The target is a peptidase.

Target sequence: MKYGFFDEKELQSPKDPYKSPFPHVVRDELLNLLNRIRREWGKPVLVNSGYRSPEYNATIPGAVPNSYHTKGMAADIRPDDPRLIPEFQDLCLEINADGGVGLYDAFVHVDVRGRHAFWDYRSRK

Starting binder: QNRKKIVAAFKKVLGKVLRKLRKSGRLGSQSVAYSALRAFRRFVKKHNVTRSVRRLLMRAIRKLISKYSRRNNPPPQ

Here is the predicted structure of the unmutated complex.
């Protein structure tokens, strides 16, 4: 099932096809954010990680047990052209200034935690 | 061109933000990012900044917050 620009399959827990407990695989607030980012970006937005089951999340190095991914509130996303990562990072910072934004070398974490949170884990700055 | 003057003016605004945060003892990655993005929103509205210039301003913000986040551990994803 599609909801806006994103297919449920790309938002499901990777390598673990557990049915999400949320109506659209993720919470509506996150889906609205992702659709806004895609619309304003105007180019394909790829999902590295959306909903994570608690079991899958436990296998990820560096992930915390209560990650916003397990709440259907976070997604790790990237542009289809990796040369555009800096521009994509700028857009995510602008659109989601009041939520969580984490910068990584190959993707951006965005979430709808309801308050500002920022981190920069890029190896080159 | 007018583009360079707008970017320079915004960088001066960012300098004022940093000075204020330093005086208040709040100079850190969260405060820098939040205050810079708030200043950006006000500046863009006040000066009716074009999309291409907005991207240049955001690059300045990204470089600034990168400078103040080098020693922080990443928060949970």

All structures and binding outcomes here come from computer predictions, and none was measured.

The first mutant changed the binder's R to N at position 51, a site in helix 3 with no steady contact with the target. Following this mutation, the complex was predicted to be about as stable as before. N51 found no partner either, which probably explains why losing the charge mattered so little. The starting design stayed.

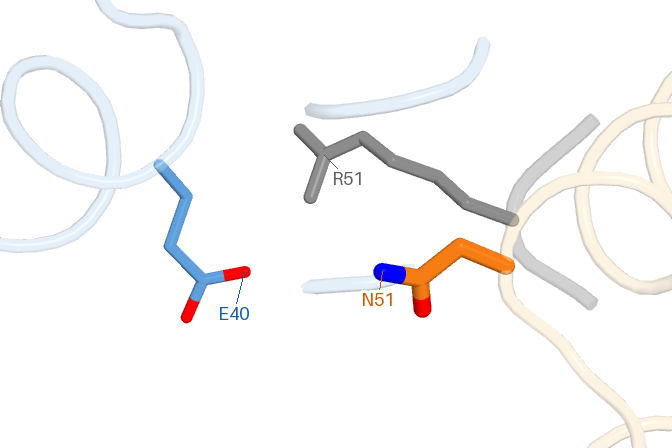
R to N at binder position 51 near target E40, with the old side chain in gray, the new one in orange and target residues in blue. Only one of the repeated predictions is pictured each time, with dashes for its possible hydrogen bonds; some don't hold up in repeat predictions, and the text doesn't count them.

Next came R to N at position 41, P to F at 74 and P to W at 75. In helix 2, R41 had formed a salt bridge with target D98, while in the binder's tail P74 grazed target Y121 and P75 rested on W119. With these mutations, the complex was expected to form less readily, and they were dropped. The model could not place the binder with confidence. Losing the salt bridge or swapping two rigid prolines for bulky aromatics could each have been responsible.

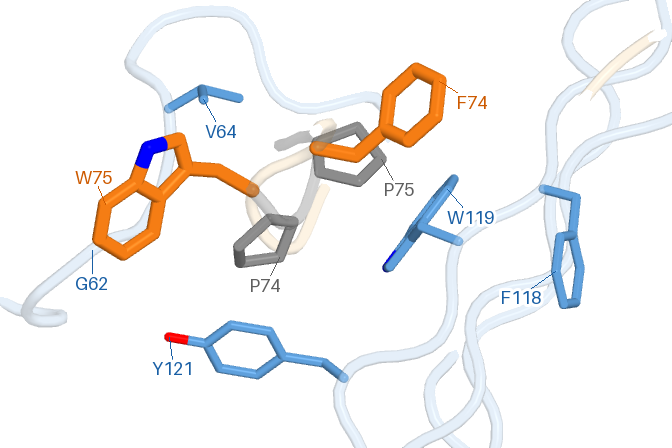
P to F at position 74 and P to W at 75, with target V64, F118, W119 and Y121.

Another mutant changed R to K at position 51, where the arginine had no lasting partner. In the predictions, this appeared neutral and was not kept. K51 also stayed free, although binder N73 gained a backbone hydrogen bond to target Y121. With both N and K tolerated, this position seemed to contribute little.

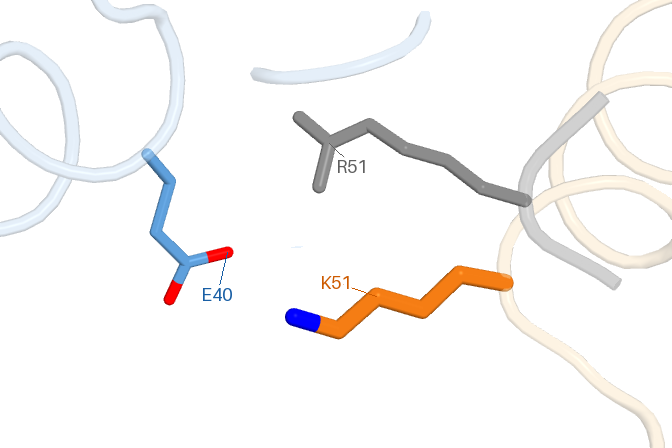
R to K at position 51, with target E40.

The following mutant combined R to A at position 3, F to H at 40 and P to D at 76. R3, in helix 1, had no steady contact, F40 in helix 2 lay against target E94, and P76 in the tail brushed target V64, R113 and W119. Compared with the starting design, it ranked far higher for predicted binding and became the best design so far.

A3 remained free, and H40 still lay against E94, perhaps a better polar match for that acid. D76 settled against target S67 and H109, hydrogen bonding to S67 and the backbone of Y68. Binder R62 also no longer sat close to the like charge of target R122. An aspartate accepts hydrogen bonds that a proline side chain cannot, so anchoring the tail is a plausible explanation, but none of the three mutations was tested alone.

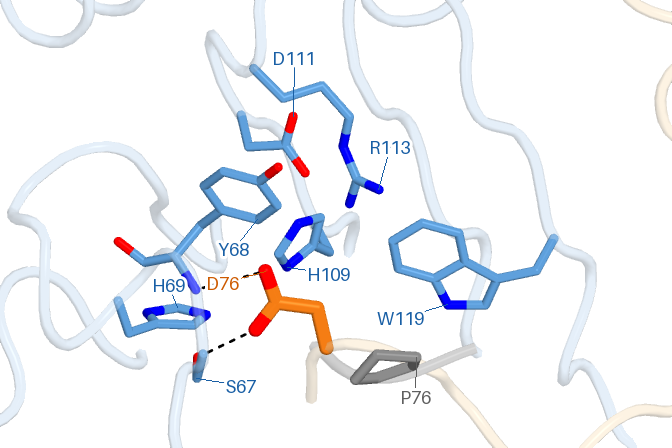
P to D at position 76, with target residues including S67, Y68, H109 and R113.

On this new background, V at position 49, S at 69 and P at 75 all became A. V49, in a loop, had no steady contact, S69 just past helix 3 lay against target D120 and hydrogen bonded to it, and P75 skimmed target V64 and W119. The modelled complex was less stable, so the mutant was set aside. A69 still touched D120 but had no hydroxyl to offer it. A75 met W119 and Y121, and binder N73 also reached W119. The missing hydrogen bond was the likeliest cost, though this mutant could not isolate it.

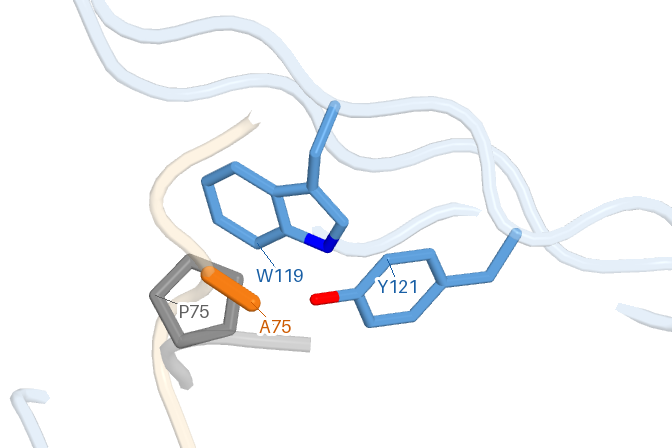
P to A at position 75, with target W119 and Y121.

Then came S to Q at position 29, where the small helix 2 serine only just reached target F118. With glutamine there, the complex was predicted to form far less readily, and S29 stayed. Q29 pressed against F118, binder M58 picked up target L93, and binder R62 moved near target R122 again. More contact did not help, possibly because the longer side chain crowded F118 and shifted the helices.

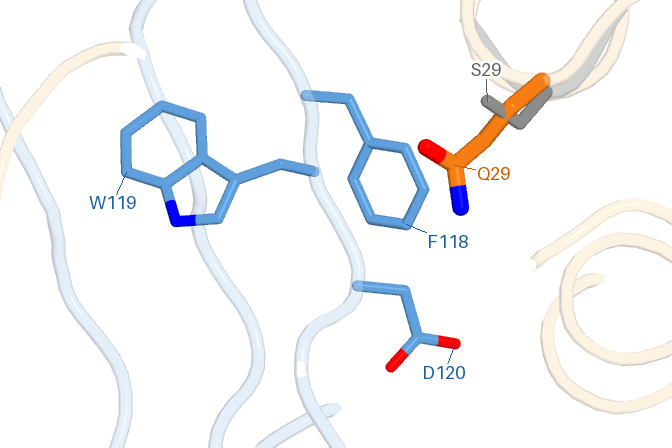
S to Q at position 29, with target F118, W119 and D120.

The next mutant made Y to S at position 34, I to V at 65 and N to Y at 72. Y34 in helix 2 had leaned on target H116, I65 in helix 3 on target F118, and N72 in the tail had no steady partner. The combination appeared to compromise predicted binding severely and was discarded. No reliable bound arrangement emerged. Shrinking two side chains that met target rings may have undermined the fit, but the new tyrosine could also have contributed.

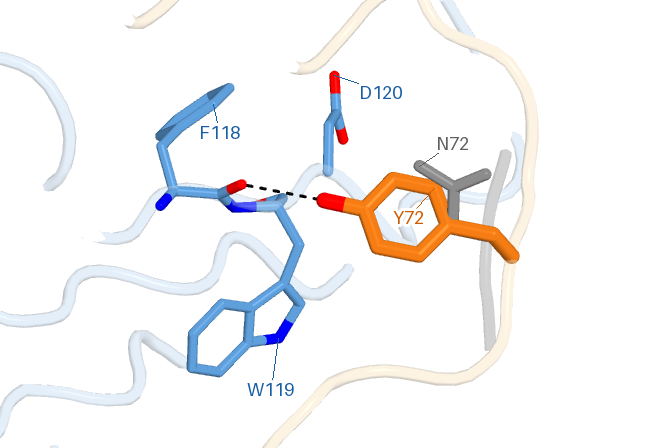
N to Y at position 72, with target F118, W119 and D120.

S to A at position 69 was then tried alone, at the serine that hydrogen bonded to target D120. Against the best design so far, it ranked far lower for predicted binding and was not kept. A69 hardly reached D120, and binder R62 again approached target R122. Since alanine is essentially serine without its hydroxyl, the hydrogen bond was probably important. The contacts did not explain why the earlier triple mutant containing A69 lost less.

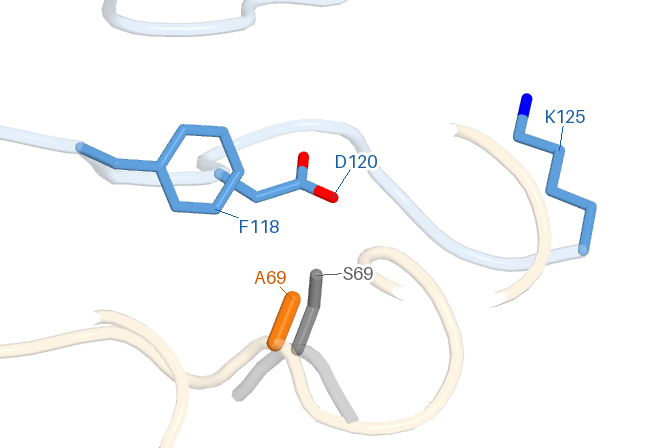
S to A at position 69, with target F118, D120 and K125.

P to A at position 75 was also tried alone, replacing the proline that skimmed target V64 and W119. Following this mutation, the computed complex was about equally stable, and P75 was retained. A75 and its neighbor P74 both rested on target W119. The tail apparently could cover that ring without a proline at 75, which pointed further toward position 69 as the trouble in the triple alanine mutant.

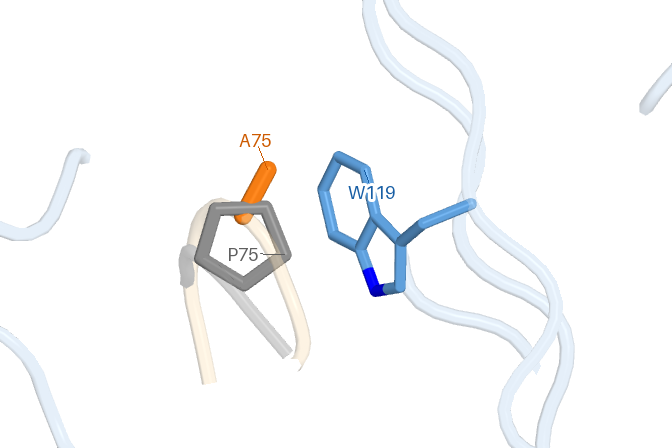
P to A at position 75, with target W119.

Another combination changed S to F at position 29, R to Y at 55 and P to I at 75. S29 had grazed target F118, R55 in helix 3 had no steady contact, and P75 lightly touched target V64 and W119. This complex was expected to form less readily, so none of the three was kept.

F29 met target F118 and W119, Y55 met E87, and I75 met W119. Binder Y34 also reached target A97, and binder N72 hydrogen bonded to the backbone of target D120. However, binder R62 came off target P86, and binder S69 no longer sat snugly against D120. The larger residues may have displaced more useful contacts. That would fit the result with glutamine at 29, although the blame here could not be assigned.

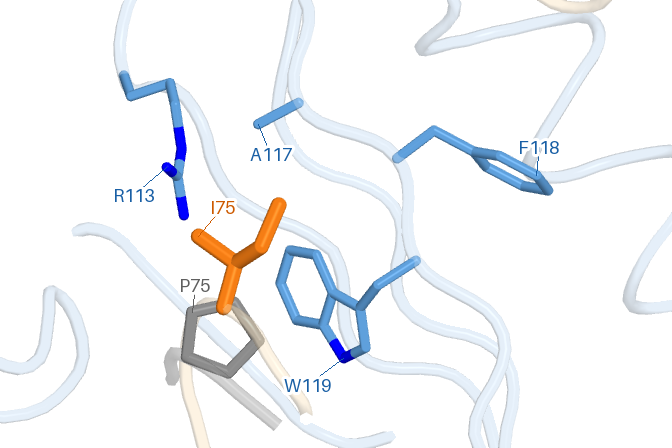
P to I at position 75, with target R113, A117, F118 and W119.

Next was Y to A at position 34, whose ring lay against target H116. In the predictions, this appeared to compromise binding heavily, and the tyrosine stayed. A34 still touched H116, but binder S69 lost its hydrogen bond to target D120 and binder R62 drew near target R122. New contacts from binder M58 to target L93 and binder N73 to target Y121 did not compensate. The large ring probably helped seat the whole binder, which would also fit the poor showing of the mutant containing S34.

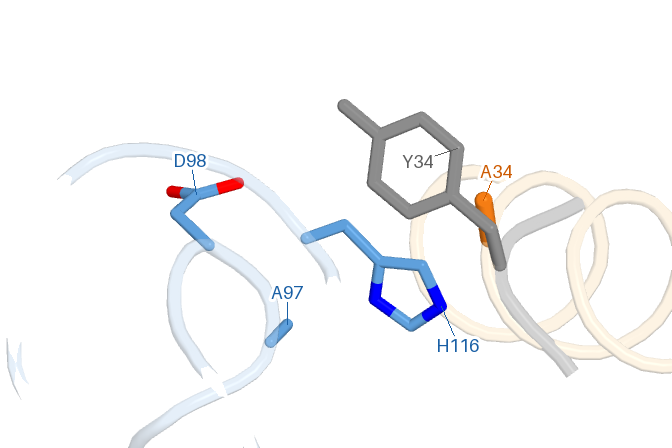
Y to A at position 34, with target A97, D98 and H116.

A further mutant made L to H at position 37, M to N at 58 and R to V at 62. L37 in helix 2 had covered target L93 and A97. In helix 3, M58 lay along target D90 and E94, while R62 rested on P86 and formed a salt bridge with D90. Set against the best design so far, it ranked far lower for predicted binding and was dropped. The model found no convincing placement. Making two hydrophobic residues polar while removing a salt bridge probably disrupted the helical face, though their separate effects were unknown.

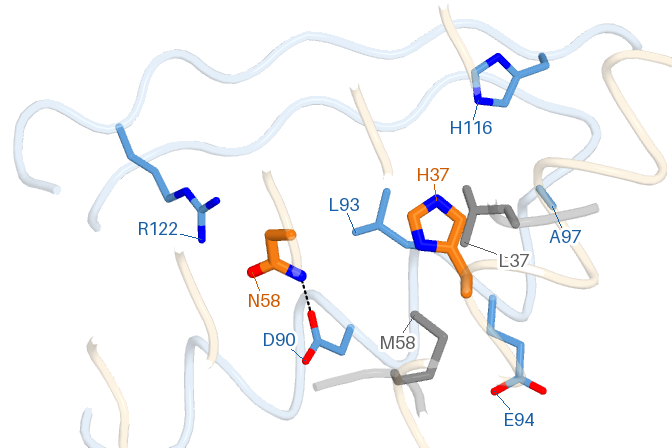
L to H at position 37 and M to N at 58, with target residues including D90, L93, E94 and A97.

Then S became D at position 66, a helix 3 site that was hydrogen bonding to target R122. Following this mutation, the complex was predicted to be more stable, and the mutant became the best design so far. D66 formed a salt bridge with R122. Further along the binder, N72 gained hydrogen bonds to the backbone of target D120, and P74 settled on target W119. A negative side chain suits an arginine partner, and the pairing may also have helped the tail lie against the target's strand.

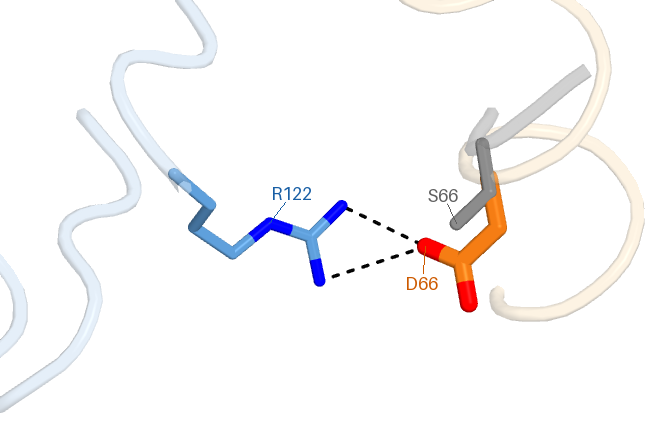
S to D at position 66, with target R122.

With D66 in place, R became K at position 59 in helix 3, where the arginine only brushed target D90. The complex was expected to form about as readily, so R59 remained. K59 brushed D90 in the same way, and binder R71 gained a hydrogen bond to the backbone of target Y121. Keeping the charge at such a marginal contact presumably changed little.

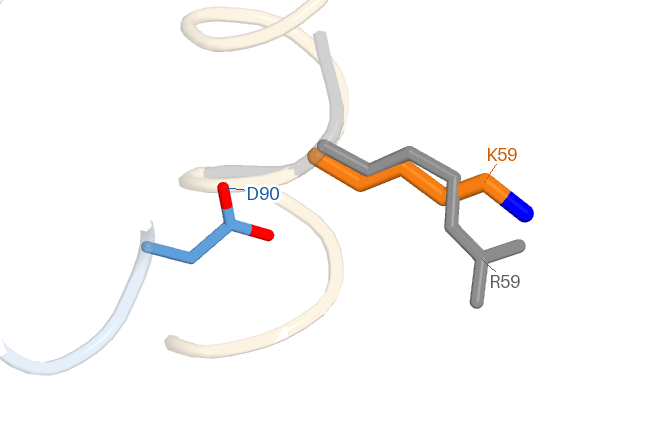
R to K at position 59, with target D90.

R to H at position 70 altered a tail residue in faint contact with target D120. This appeared neutral for predicted binding and was not carried forward. H70 grazed target D120 and R124. Neither side chain engaged firmly, which probably made them interchangeable.

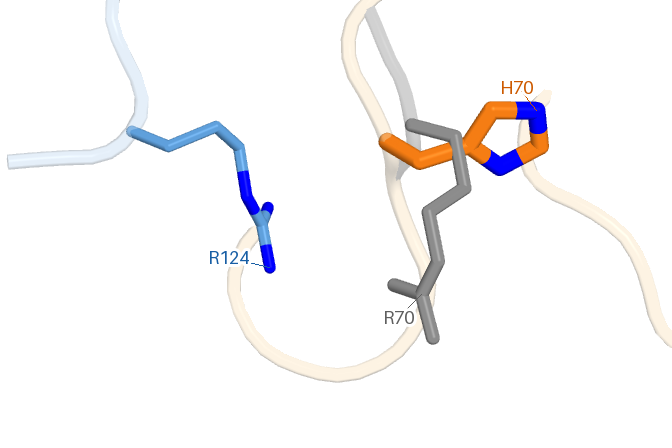
R to H at position 70, with target R124.

R to I at position 22 changed a helix 1 residue with no steady target contact. Compared with the best design so far, it ranked about equally for predicted binding, and R22 stayed. I22 made no contact either, likely being too far away to matter. Elsewhere, binder M58 and R71 gained contacts with target L93 and Y121 respectively, while binder Q77 left target V64.

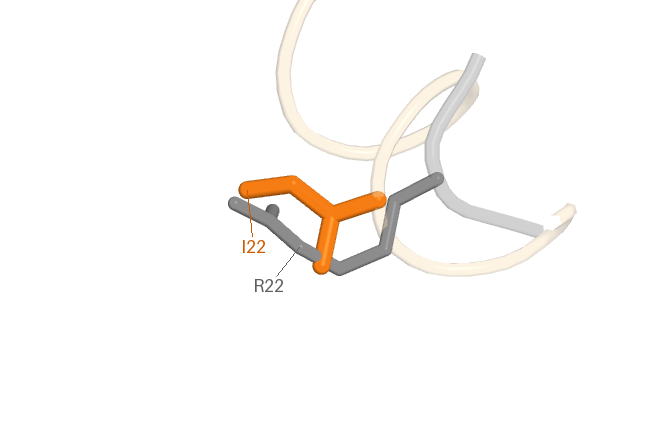
R to I at position 22, with no target residue close enough to be drawn.

Three familiar mutations were then combined: S to Q at position 29, Y to A at 34 and P to A at 75. The old residues grazed target F118, leaned on H116 and rested on W119, respectively. The modelled complex was less stable, and the mutant was set aside.

Q29 met F118 and A34 still touched H116, but A75 had no steady contact. Binder R71 left target Y121, binder N72 lost its hydrogen bonds to target D120, and binder D66 came close to that same acid. The tail seemed to have loosened. Q29 and A34 were the likely causes, given their earlier results, though the contacts did not explain why the loss was milder than for either alone on the previous background.

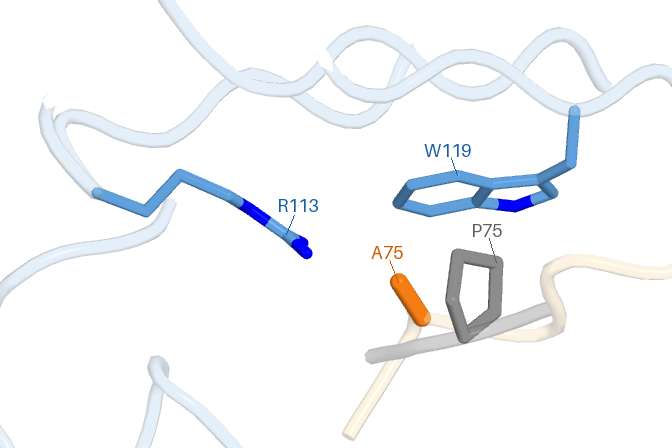
P to A at position 75, with target R113 and W119.

R to A at position 62 replaced the arginine that rested on target P86 and formed a salt bridge with D90. With alanine there, the complex was predicted to form far less readily, so R62 was kept. A62 scarcely reached D90, and binder D66 moved near the like charge of target D120. Binder D76 traded its salt bridge with target R113 for a hydrogen bond to S67, and binder Q77 left target V64. The arginine's length and charge probably anchored helix 3, and their loss may also have hurt the mutant containing V62.

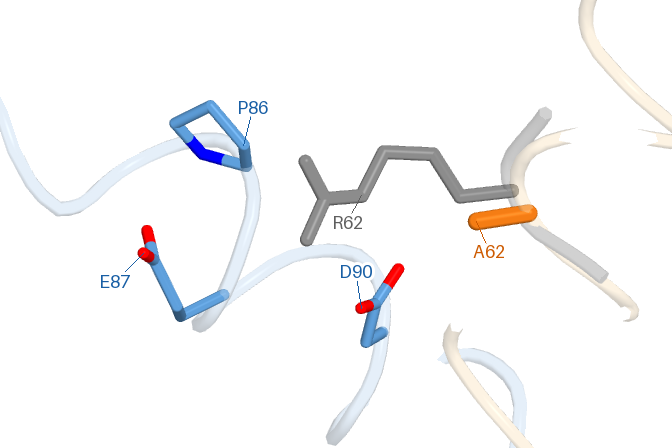
R to A at position 62, with target P86, E87 and D90.

The best design overall carried R to A at position 3, F to H at 40, S to D at 66 and P to D at 76. It ranked far above the start for predicted binding, with a confidently modelled interface.

Final binder: QNAKKIVAAFKKVLGKVLRKLRKSGRLGSQSVAYSALRAHRRFVKKHNVTRSVRRLLMRAIRKLIDKYSRRNNPPDQ

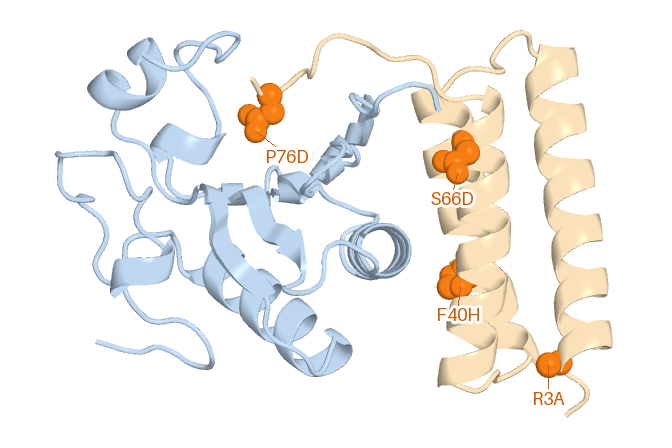
The whole final complex, with the target in pale blue, the binder in pale orange and side chains that differ from the start as orange spheres.

For this target, the predictions favored charges matched to their neighbors. Positive binder residues faced an acidic patch, with R62 on target D90, R54 on E94 and R41 on D98, while negative D66 and D76 paired with target R122 and R113. Single mutations supported R62 and D66, and the other pairings rested on modelled contacts or combined mutations. The predictions also favored a hydroxyl at binder position 69 for target D120, a large ring at 34 against target H116, and a small residue at 29 beside target F118.

Hydrophobic side chains filled out the modelled interface, with binder L37 on target L93 and A97, binder A33 and I65 on F118, binder M58 along D90 and E94, and the tail's prolines on W119. Binder positions 22, 51, 59 and 70 tolerated the replacements tried, and 75 accepted alanine. The predictions argued against enlarging position 29, trimming 34, 62 or 69 to alanine, or stripping several hydrophobic and charged contacts at once.